# Side-chain swaps in a nanobody designed against ribosomal protein bL17

Target, bacterial large ribosomal subunit protein bL17: MRHKHGYRKLGRTSSHRGALLKNMAIAIIKAEKIETTLPKAKELRAYVEKLITKARKGDFNAHRIVFAALQDKEATKKLVEEIAPRYLERNGGYTRIIKTRMRRGDAAPMAFLALV

Starting nanobody (VHH): DVQLVESGGGLVQAGGSLRLSCAASGFTFSKFSMYWGRQAPGKGREWVSGISSSGGRTAYASSVKGRFTISRDNAKNTLYLQMNNLKPEDTALYYCVKLEYYGAPLTPENFEKAYWGQGTQVTVSS

Folding the sequences together gives this model.
Amino acid sequence: MRHKHGYRKLGRTSSHRGALLKNMAIAIIKAEKIETTLPKAKELRAYVEKLITKARKGDFNAHRIVFAALQDKEATKKLVEEIAPRYLERNGGYTRIIKTRMRRGDAAPMAFLALV
Amino acid sequence: DVQLVESGGGLVQAGGSLRLSCAASGFTFSKFSMYWGRQAPGKGREWVSGISSSGGRTAYASSVKGRFTISRDNAKNTLYLQMNNLKPEDTALYYCVKLEYYGAPLTPENFEKAYWGQGTQVTVSS
Repeated sequence: MRHKHGYRKLGRTSSHRGALLKNMAIAIIKAEKIETTLPKAKELRAYVEKLITKARKGDFNAHRIVFAALQDKEATKKLVEEIAPRYLERNGGYTRIIKTRMRRGDAAPMAFLALV
Repeated sequence: DVQLVESGGGLVQAGGSLRLSCAASGFTFSKFSMYWGRQAPGKGREWVSGISSSGGRTAYASSVKGRFTISRDNAKNTLYLQMNNLKPEDTALYYCVKLEYYGAPLTPENFEKAYWGQGTQVTVSS
């Protein structure tokens, strides 16, 4: 009976998208600049800026909240201890999208997402 | 003209303490975050600590966290750095730093283009 409910289909879609965003966020935290499609860069920007806002609190909860999202000790440490302290006076605007080119084949618009 | 005048440096044995001061003028001190930087012999400039304009947020380089405390007195236009449990690797010329514009992020580029004082020497002997 329970196995006919469709909530698992919806959860699978959200789970795959969440995993992709998480892995891309880890990448930009480590490299501070990544190239991806323009739509993905915009979605990733929103995700990363929310994480930076949480990391700026600087308390032990900031480490726990960021780690729960990223599940990566190195990226969590860098975000909370190195990246977030850069923005003492800023509220938002921690990243920049730099349009680059059209990708061959499908002509997808490409961009860098970089930390400011 | 922005002016930043550091004082309080000196020679101290490992484990000792020093308190640095920076007298600031030529800008509205209370509107800007302020920073301490340092430069060890033969090395590049590095960020040490920062404090928001209100004093409500502070940040520290991992090498000094737990040992150094940044503070400010906006009524006196003065920035402070309390340095405890000093180590030989803390030996450097310490600078008071103001970023170029309000809200500037502490990136390597903005740190290098900032206003820097003349510095105060801190020497930690073993």

The site comprised the target's helical residues Arg56, Glu81, Pro85 and Arg86, with Gly58, Tyr87, Leu88, Glu89, Arg90 and Val116 in loops. All structures and outcomes here are predictions from a structural model, unverified by experiment. Numbering runs sequentially along each chain, without an antibody scheme. Each round applied swaps to the best nanobody so far, called the template.

## The face over Leu88 and Glu89

Round 1 introduced S52Y+Y102G. Ser52 in CDR2 had grazed the target's Leu88 and Glu89, and Tyr102 in CDR3 had grazed Glu89. Once both swaps were in the sequence, predicted affinity was far lower. The model could not place the variant reliably. Tyrosine may have crowded position 52, or glycine may have loosened CDR3.

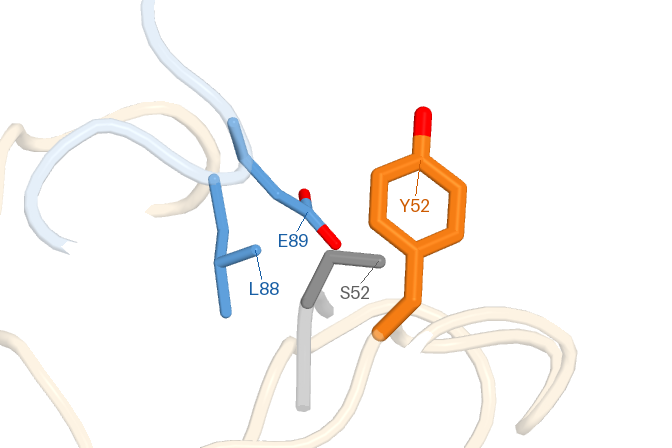
S52Y is shown beside the target's Leu88 and Glu89, with the old side chain gray, the new one orange and target residues blue. Only one of the repeated predictions is pictured each time, with dashes for its possible hydrogen bonds; some don't hold up in repeat predictions, and the text doesn't count them.

Round 2 tested S33H+I51V+R57M. Ser33 and Ile51 had brushed the target's Glu89 and Leu88, respectively. Arg57 had lain against Leu88 and hydrogen-bonded to its backbone, close to the like-charged target residue Arg56. The best estimate was that these swaps greatly weakened binding. No dependable pose emerged, leaving the cause unresolved.

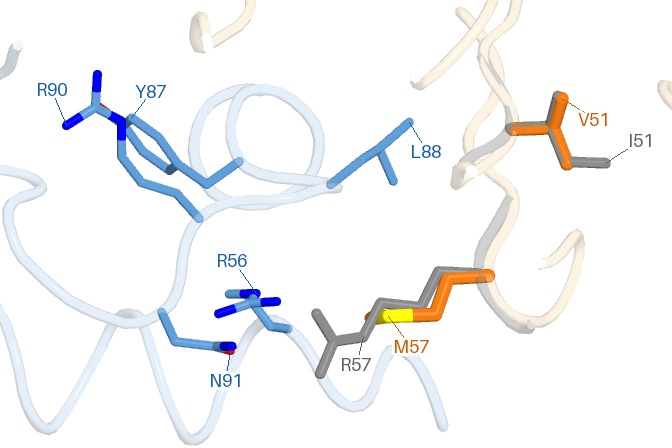
R57M and I51V are laid onto the earlier pose, near the target's Arg56, Tyr87, Leu88 and Arg90.

Round 3 made S52N+R57L, replacing the serine at the edge of the target's Leu88 and Glu89 and the arginine beside its Arg56. Against the template, the variant was predicted to bind better, and it became the new template. Asn52 rested on Leu88, while Leu57 lay against the target's Arg56 and Lys57. The binder's Ser33 gained hydrogen bonds to Glu89, and its Ala59 met Leu88 as Tyr35 drew away. Relief of charge repulsion plausibly helped, although neither swap was tested alone.

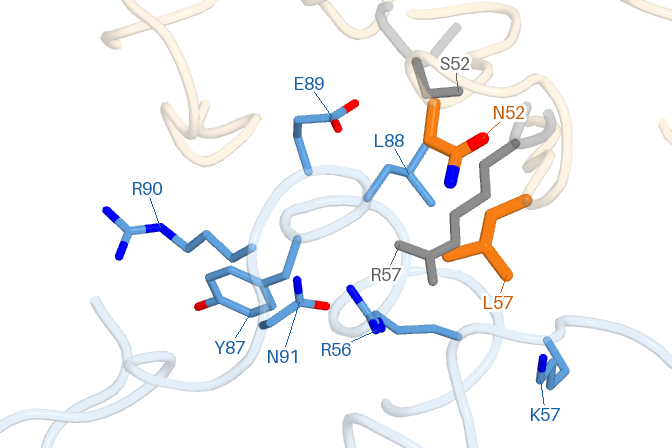
R57L and S52N are shown with the target's Arg56, Lys57, Leu88 and Glu89.

Round 4 combined S33P+Y102P+G103L. Ser33 had hydrogen-bonded to the target's Glu89, Tyr102 had leaned on that residue, and Gly103 had formed a backbone hydrogen bond with Arg90. With these swaps in place, predicted binding rose, and all were carried forward. Pro33 traded the hydrogen bonds for packing against Glu89, which Pro102 only skimmed. Leu103 kept the backbone bond and settled against Glu89 and Arg90. Leucine may have covered the aliphatic parts of these charged side chains while the prolines stiffened their loops.

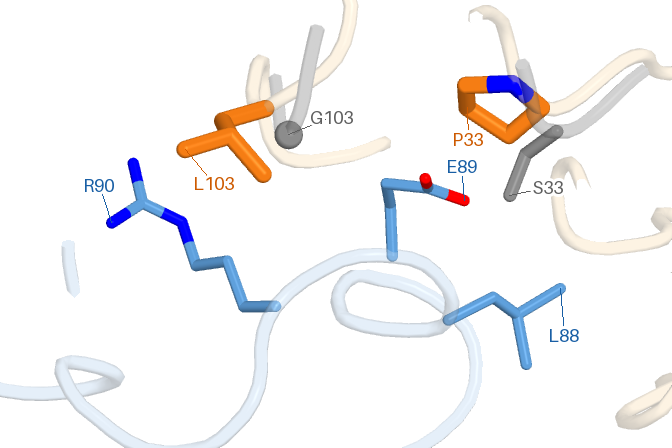
G103L and S33P are shown with the target's Leu88, Glu89 and Arg90.

## The flanks at Arg56 and Tyr87, and the loops behind them

Round 5 tried L57M+T107G. Leu57 had rested on the target's Arg56, and Thr107 had lightly touched Arg86. Once these swaps were made, expected affinity was much lower. The binding geometry became uncertain. Methionine is more flexible than leucine and glycine frees the backbone, so either could have cost order.

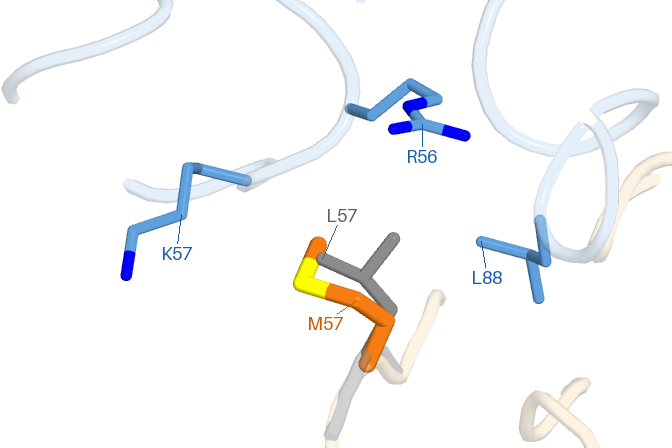
L57M is overlaid on the earlier pose, beside the target's Arg56, Lys57 and Leu88.

Round 6 introduced T58L+P105W. Thr58 had skirted the target's Arg56 and Lys57, while Pro105 had sat against Tyr87. The modelled result was a sharp weakening of binding, with no trustworthy placement. Removing the proline may have altered the CDR3 turn that presented the neighbouring leucines.

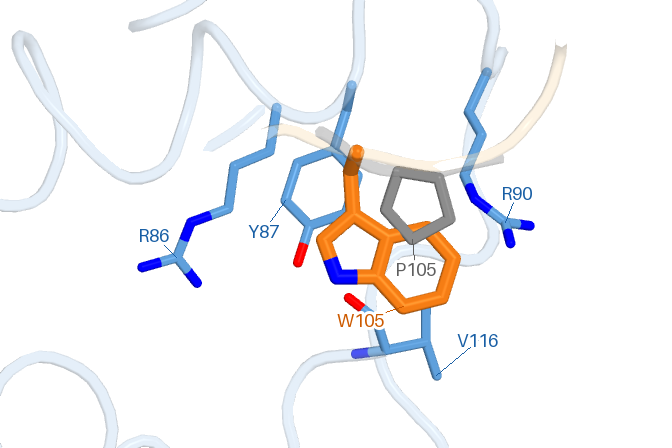
P105W is shown among the target's Arg86, Tyr87, Arg90 and Val116.

Round 7 paired Y35V+T58Y. Tyr35 had retained only marginal contact with the target's Leu88, and Thr58 with Arg56 and Lys57. Relative to the template, predicted binding was far worse. The complex was not modelled with confidence, and such faint original contacts did not explain the loss.

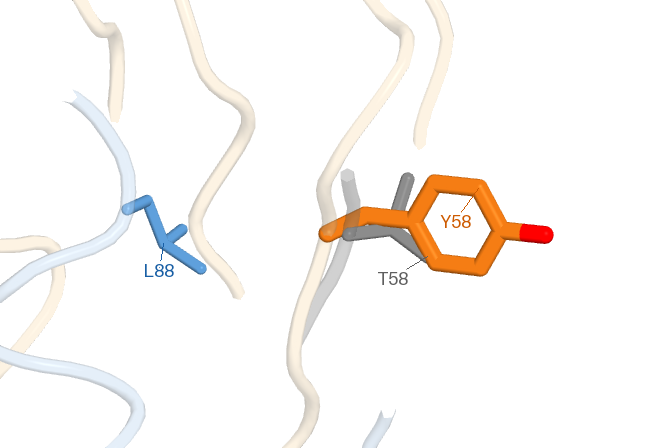
T58Y is laid onto the earlier pose, near the target's Leu88.

Round 8 made P105L+L106D. Pro105 had contacted the target's Tyr87, while Leu106 had lain along Arg86 and shared a backbone-to-backbone hydrogen bond with it. With this pair in place, computed binding fell steeply, and no reliable pose remained. Aspartate might pair with an arginine in principle, but it offers little nonpolar surface, and the adjacent proline had gone as well.

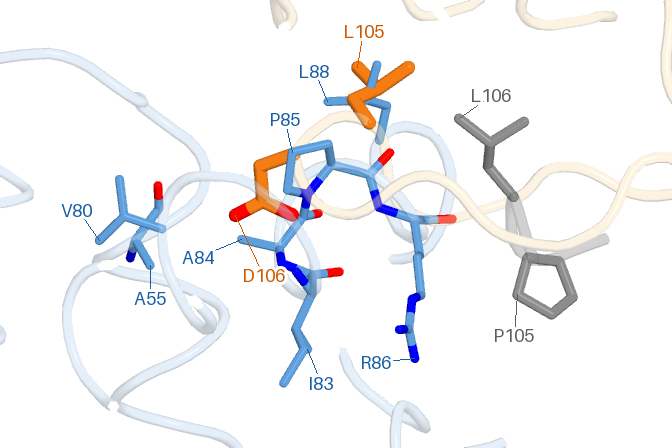
P105L and L106D are overlaid on the earlier pose, with target residues including Pro85, Arg86 and Leu88.

Round 9 tested P33R+I51H+P105G. Pro33 and Pro105 had rested on the target's Glu89 and Tyr87, respectively, and Ile51 had grazed Leu88. Once these swaps were present, predicted affinity was far lower. The model found no settled arrangement, so there was no evidence that Arg33 paired with Glu89. Losing both prolines may have left the loops too mobile.

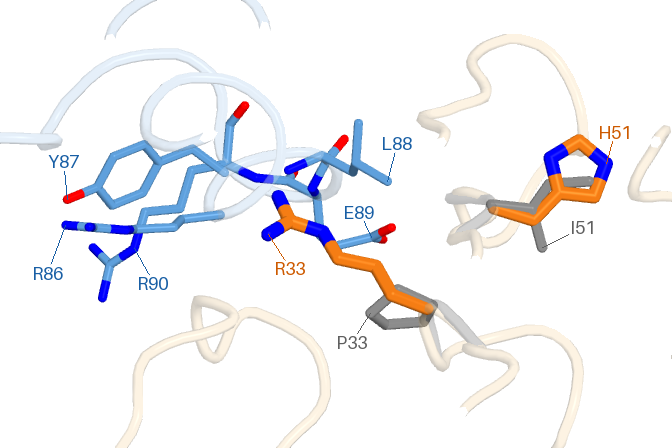
P33R and I51H are laid onto the earlier pose, alongside target residues Arg86 through Arg90.

Round 10 combined G50P+P102I+A104G, at positions that had only brushed the target's Leu88, Glu89 and Arg86, respectively. The prediction was that binding weakened severely, and the pose was uncertain. Each swap changed backbone freedom, which suggested a problem of conformation more than of lost contacts.

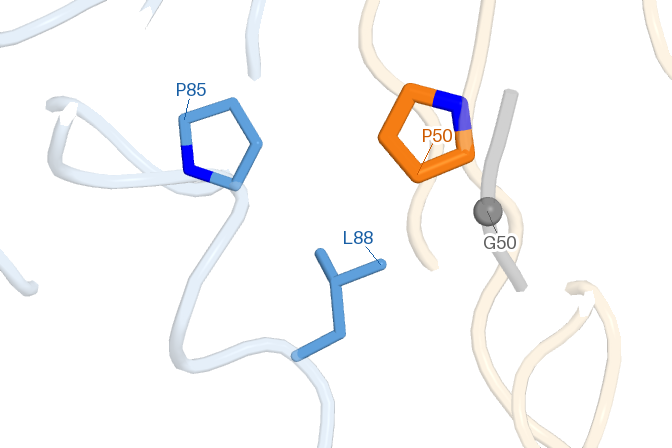
G50P is shown near the target's Pro85 and Leu88.

## The base of CDR3

Round 11 introduced F111L+A114G. Neither Phe111 nor Ala114 had made persistent contact with the target. Compared with the template, the variant was predicted to bind better, and both swaps were retained. The new residues also stayed clear of the target, so contacts did not explain the gain. An indirect effect on the seating of CDR3 was possible.

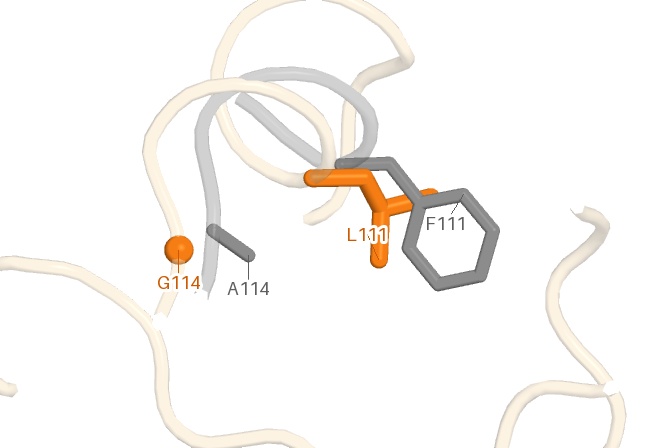
F111L and A114G are shown, with no target residue close enough to be drawn.

## Contacts with the charged residues

Round 12 applied P33S+L57R, restoring the starting residues where proline had met the target's Glu89 and leucine its Arg56. With these reversions in place, predicted binding dropped sharply. Ser33 hydrogen-bonded to Glu89 and Arg57 to the Leu88 backbone, but Arg57 again sat near the positive Arg56. The binder's Tyr35 and Pro105 picked up packing with Leu88 and Arg86, while Ala59 lost it with Leu88 and Leu103 with Arg90. The added hydrogen bonds apparently could not offset the repulsion and rearrangement.

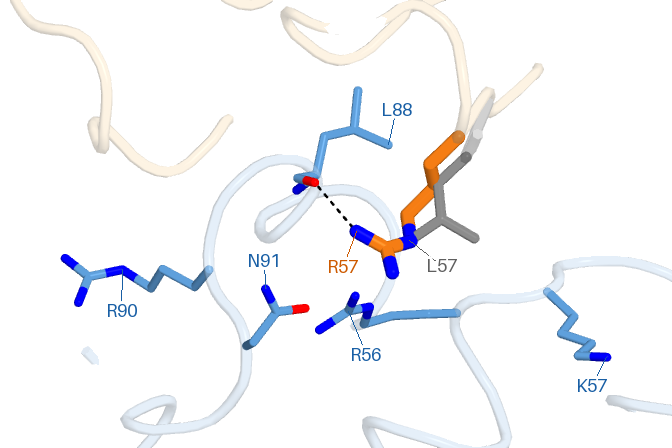
L57R is shown beside the target's Arg56, Lys57 and Leu88.

Round 13 made S53R+P102A+L106F. Ser53 had hydrogen-bonded to the target's Glu89, Pro102 had skimmed it, and Leu106 had engaged Arg86. Once these swaps were in the sequence, expected affinity was much lower. Arg53 nevertheless formed a salt bridge with Glu89, Ala102 remained peripheral, and Phe106 preserved the Arg86 contacts. The binder's Thr107 also reached Arg86, but Leu103 no longer lay against Arg90. A shifted CDR3 may have outweighed the new ion pair.

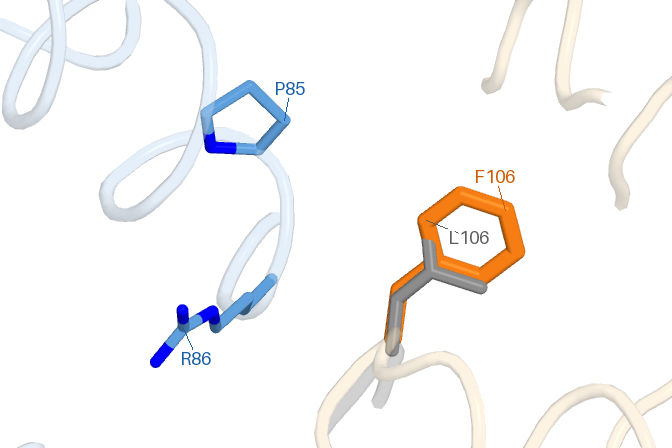
L106F is shown with the target's Pro85 and Arg86.

Round 14 tested L57I+L106V, changing the leucines that had rested on the target's Arg56 and Arg86. The model indicated that binding weakened greatly. Both replacements kept the same contacts, including the backbone bond at position 106, so the loss had no evident explanation. Branching at the beta carbon may have fitted less well at one or both positions.

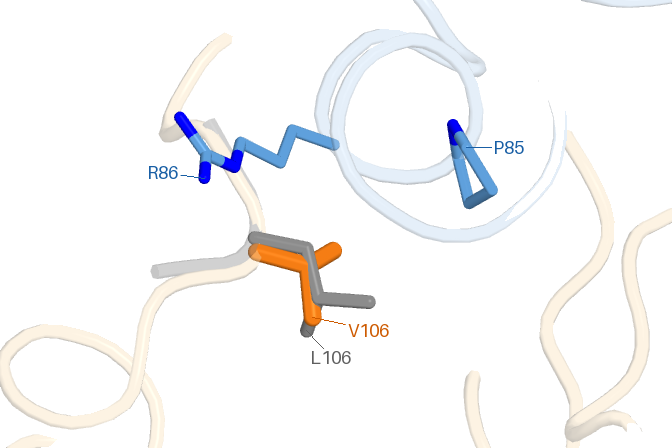
L106V is shown against the target's Pro85 and Arg86.

Round 15 applied P33S+P102Y. Pro33 had pressed against the target's Glu89, and Pro102 had grazed it. Set against the template, predicted binding was far worse. Ser33 hydrogen-bonded to Glu89, Tyr102 scarcely reached it, and the binder's Pro105 gained contact with Arg86. Because Leu103 was still present, the result suggested that at least one of the replaced prolines mattered, perhaps by restraining its loop.

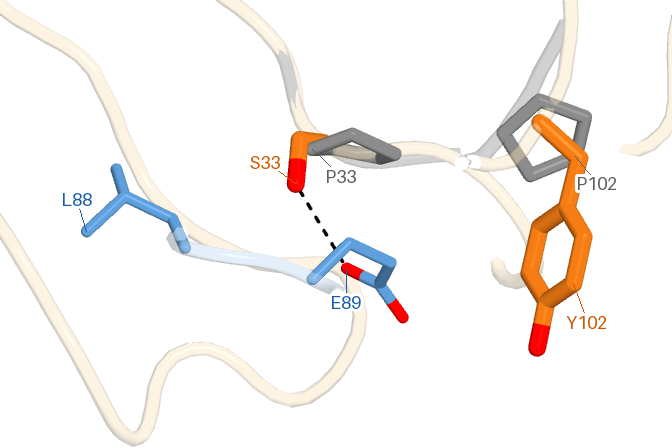
P33S and P102Y are shown near the target's Leu88 and Glu89.

## What the target wants from a binder

The best design was the round 11 template, carrying S33P+S52N+R57L+Y102P+G103L+F111L+A114G. Its interface was modelled confidently, and it was predicted to bind far better than the starting nanobody.

Final sequence: DVQLVESGGGLVQAGGSLRLSCAASGFTFSKFPMYWGRQAPGKGREWVSGINSSGGLTAYASSVKGRFTISRDNAKNTLYLQMNNLKPEDTALYYCVKLEYPLAPLTPENLEKGYWGQGTQVTVSS

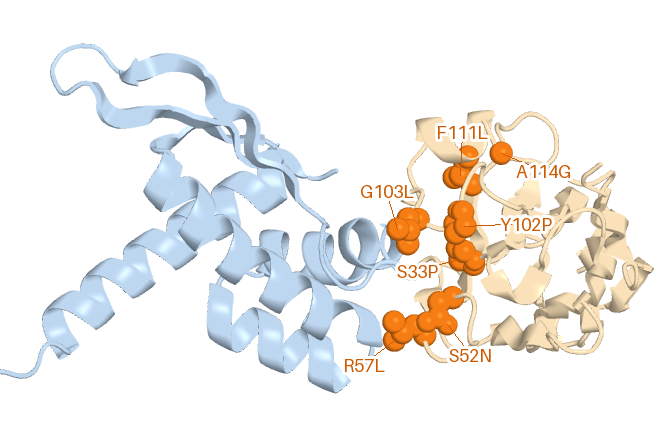
The final complex is shown with the target pale blue, the binder pale orange and side chains that differ from the start as orange spheres.

The predictions favored a binder that covered the target from Pro85 to Arg90 with mostly uncharged side chains. The binder's Trp47 and Ala59 covered Pro85, Asn52 and Ala59 met Leu88, and Pro105 rested on Tyr87. Glu89 was served by hydrogen bonds from a small polar residue, Ser53, and by packing from Pro33 and Leu103. Leucines at binder positions 57, 103 and 106 lay against the target's Arg56, Arg90 and Arg86, the latter pair anchored by backbone hydrogen bonds. The framework's Lys65 also bonded to the backbone of the target's Gly58.

The predictions also favored keeping prolines at binder positions 33, 102 and 105, and Leu111 with Gly114 away from the interface. They argued against a positive charge facing Arg56, aromatic bulk at position 52, substitutes for the leucines at 57 and 106, and trading close packing for an extra hydrogen bond or salt bridge. Every round changed several residues, so these preferences rest on combinations of swaps.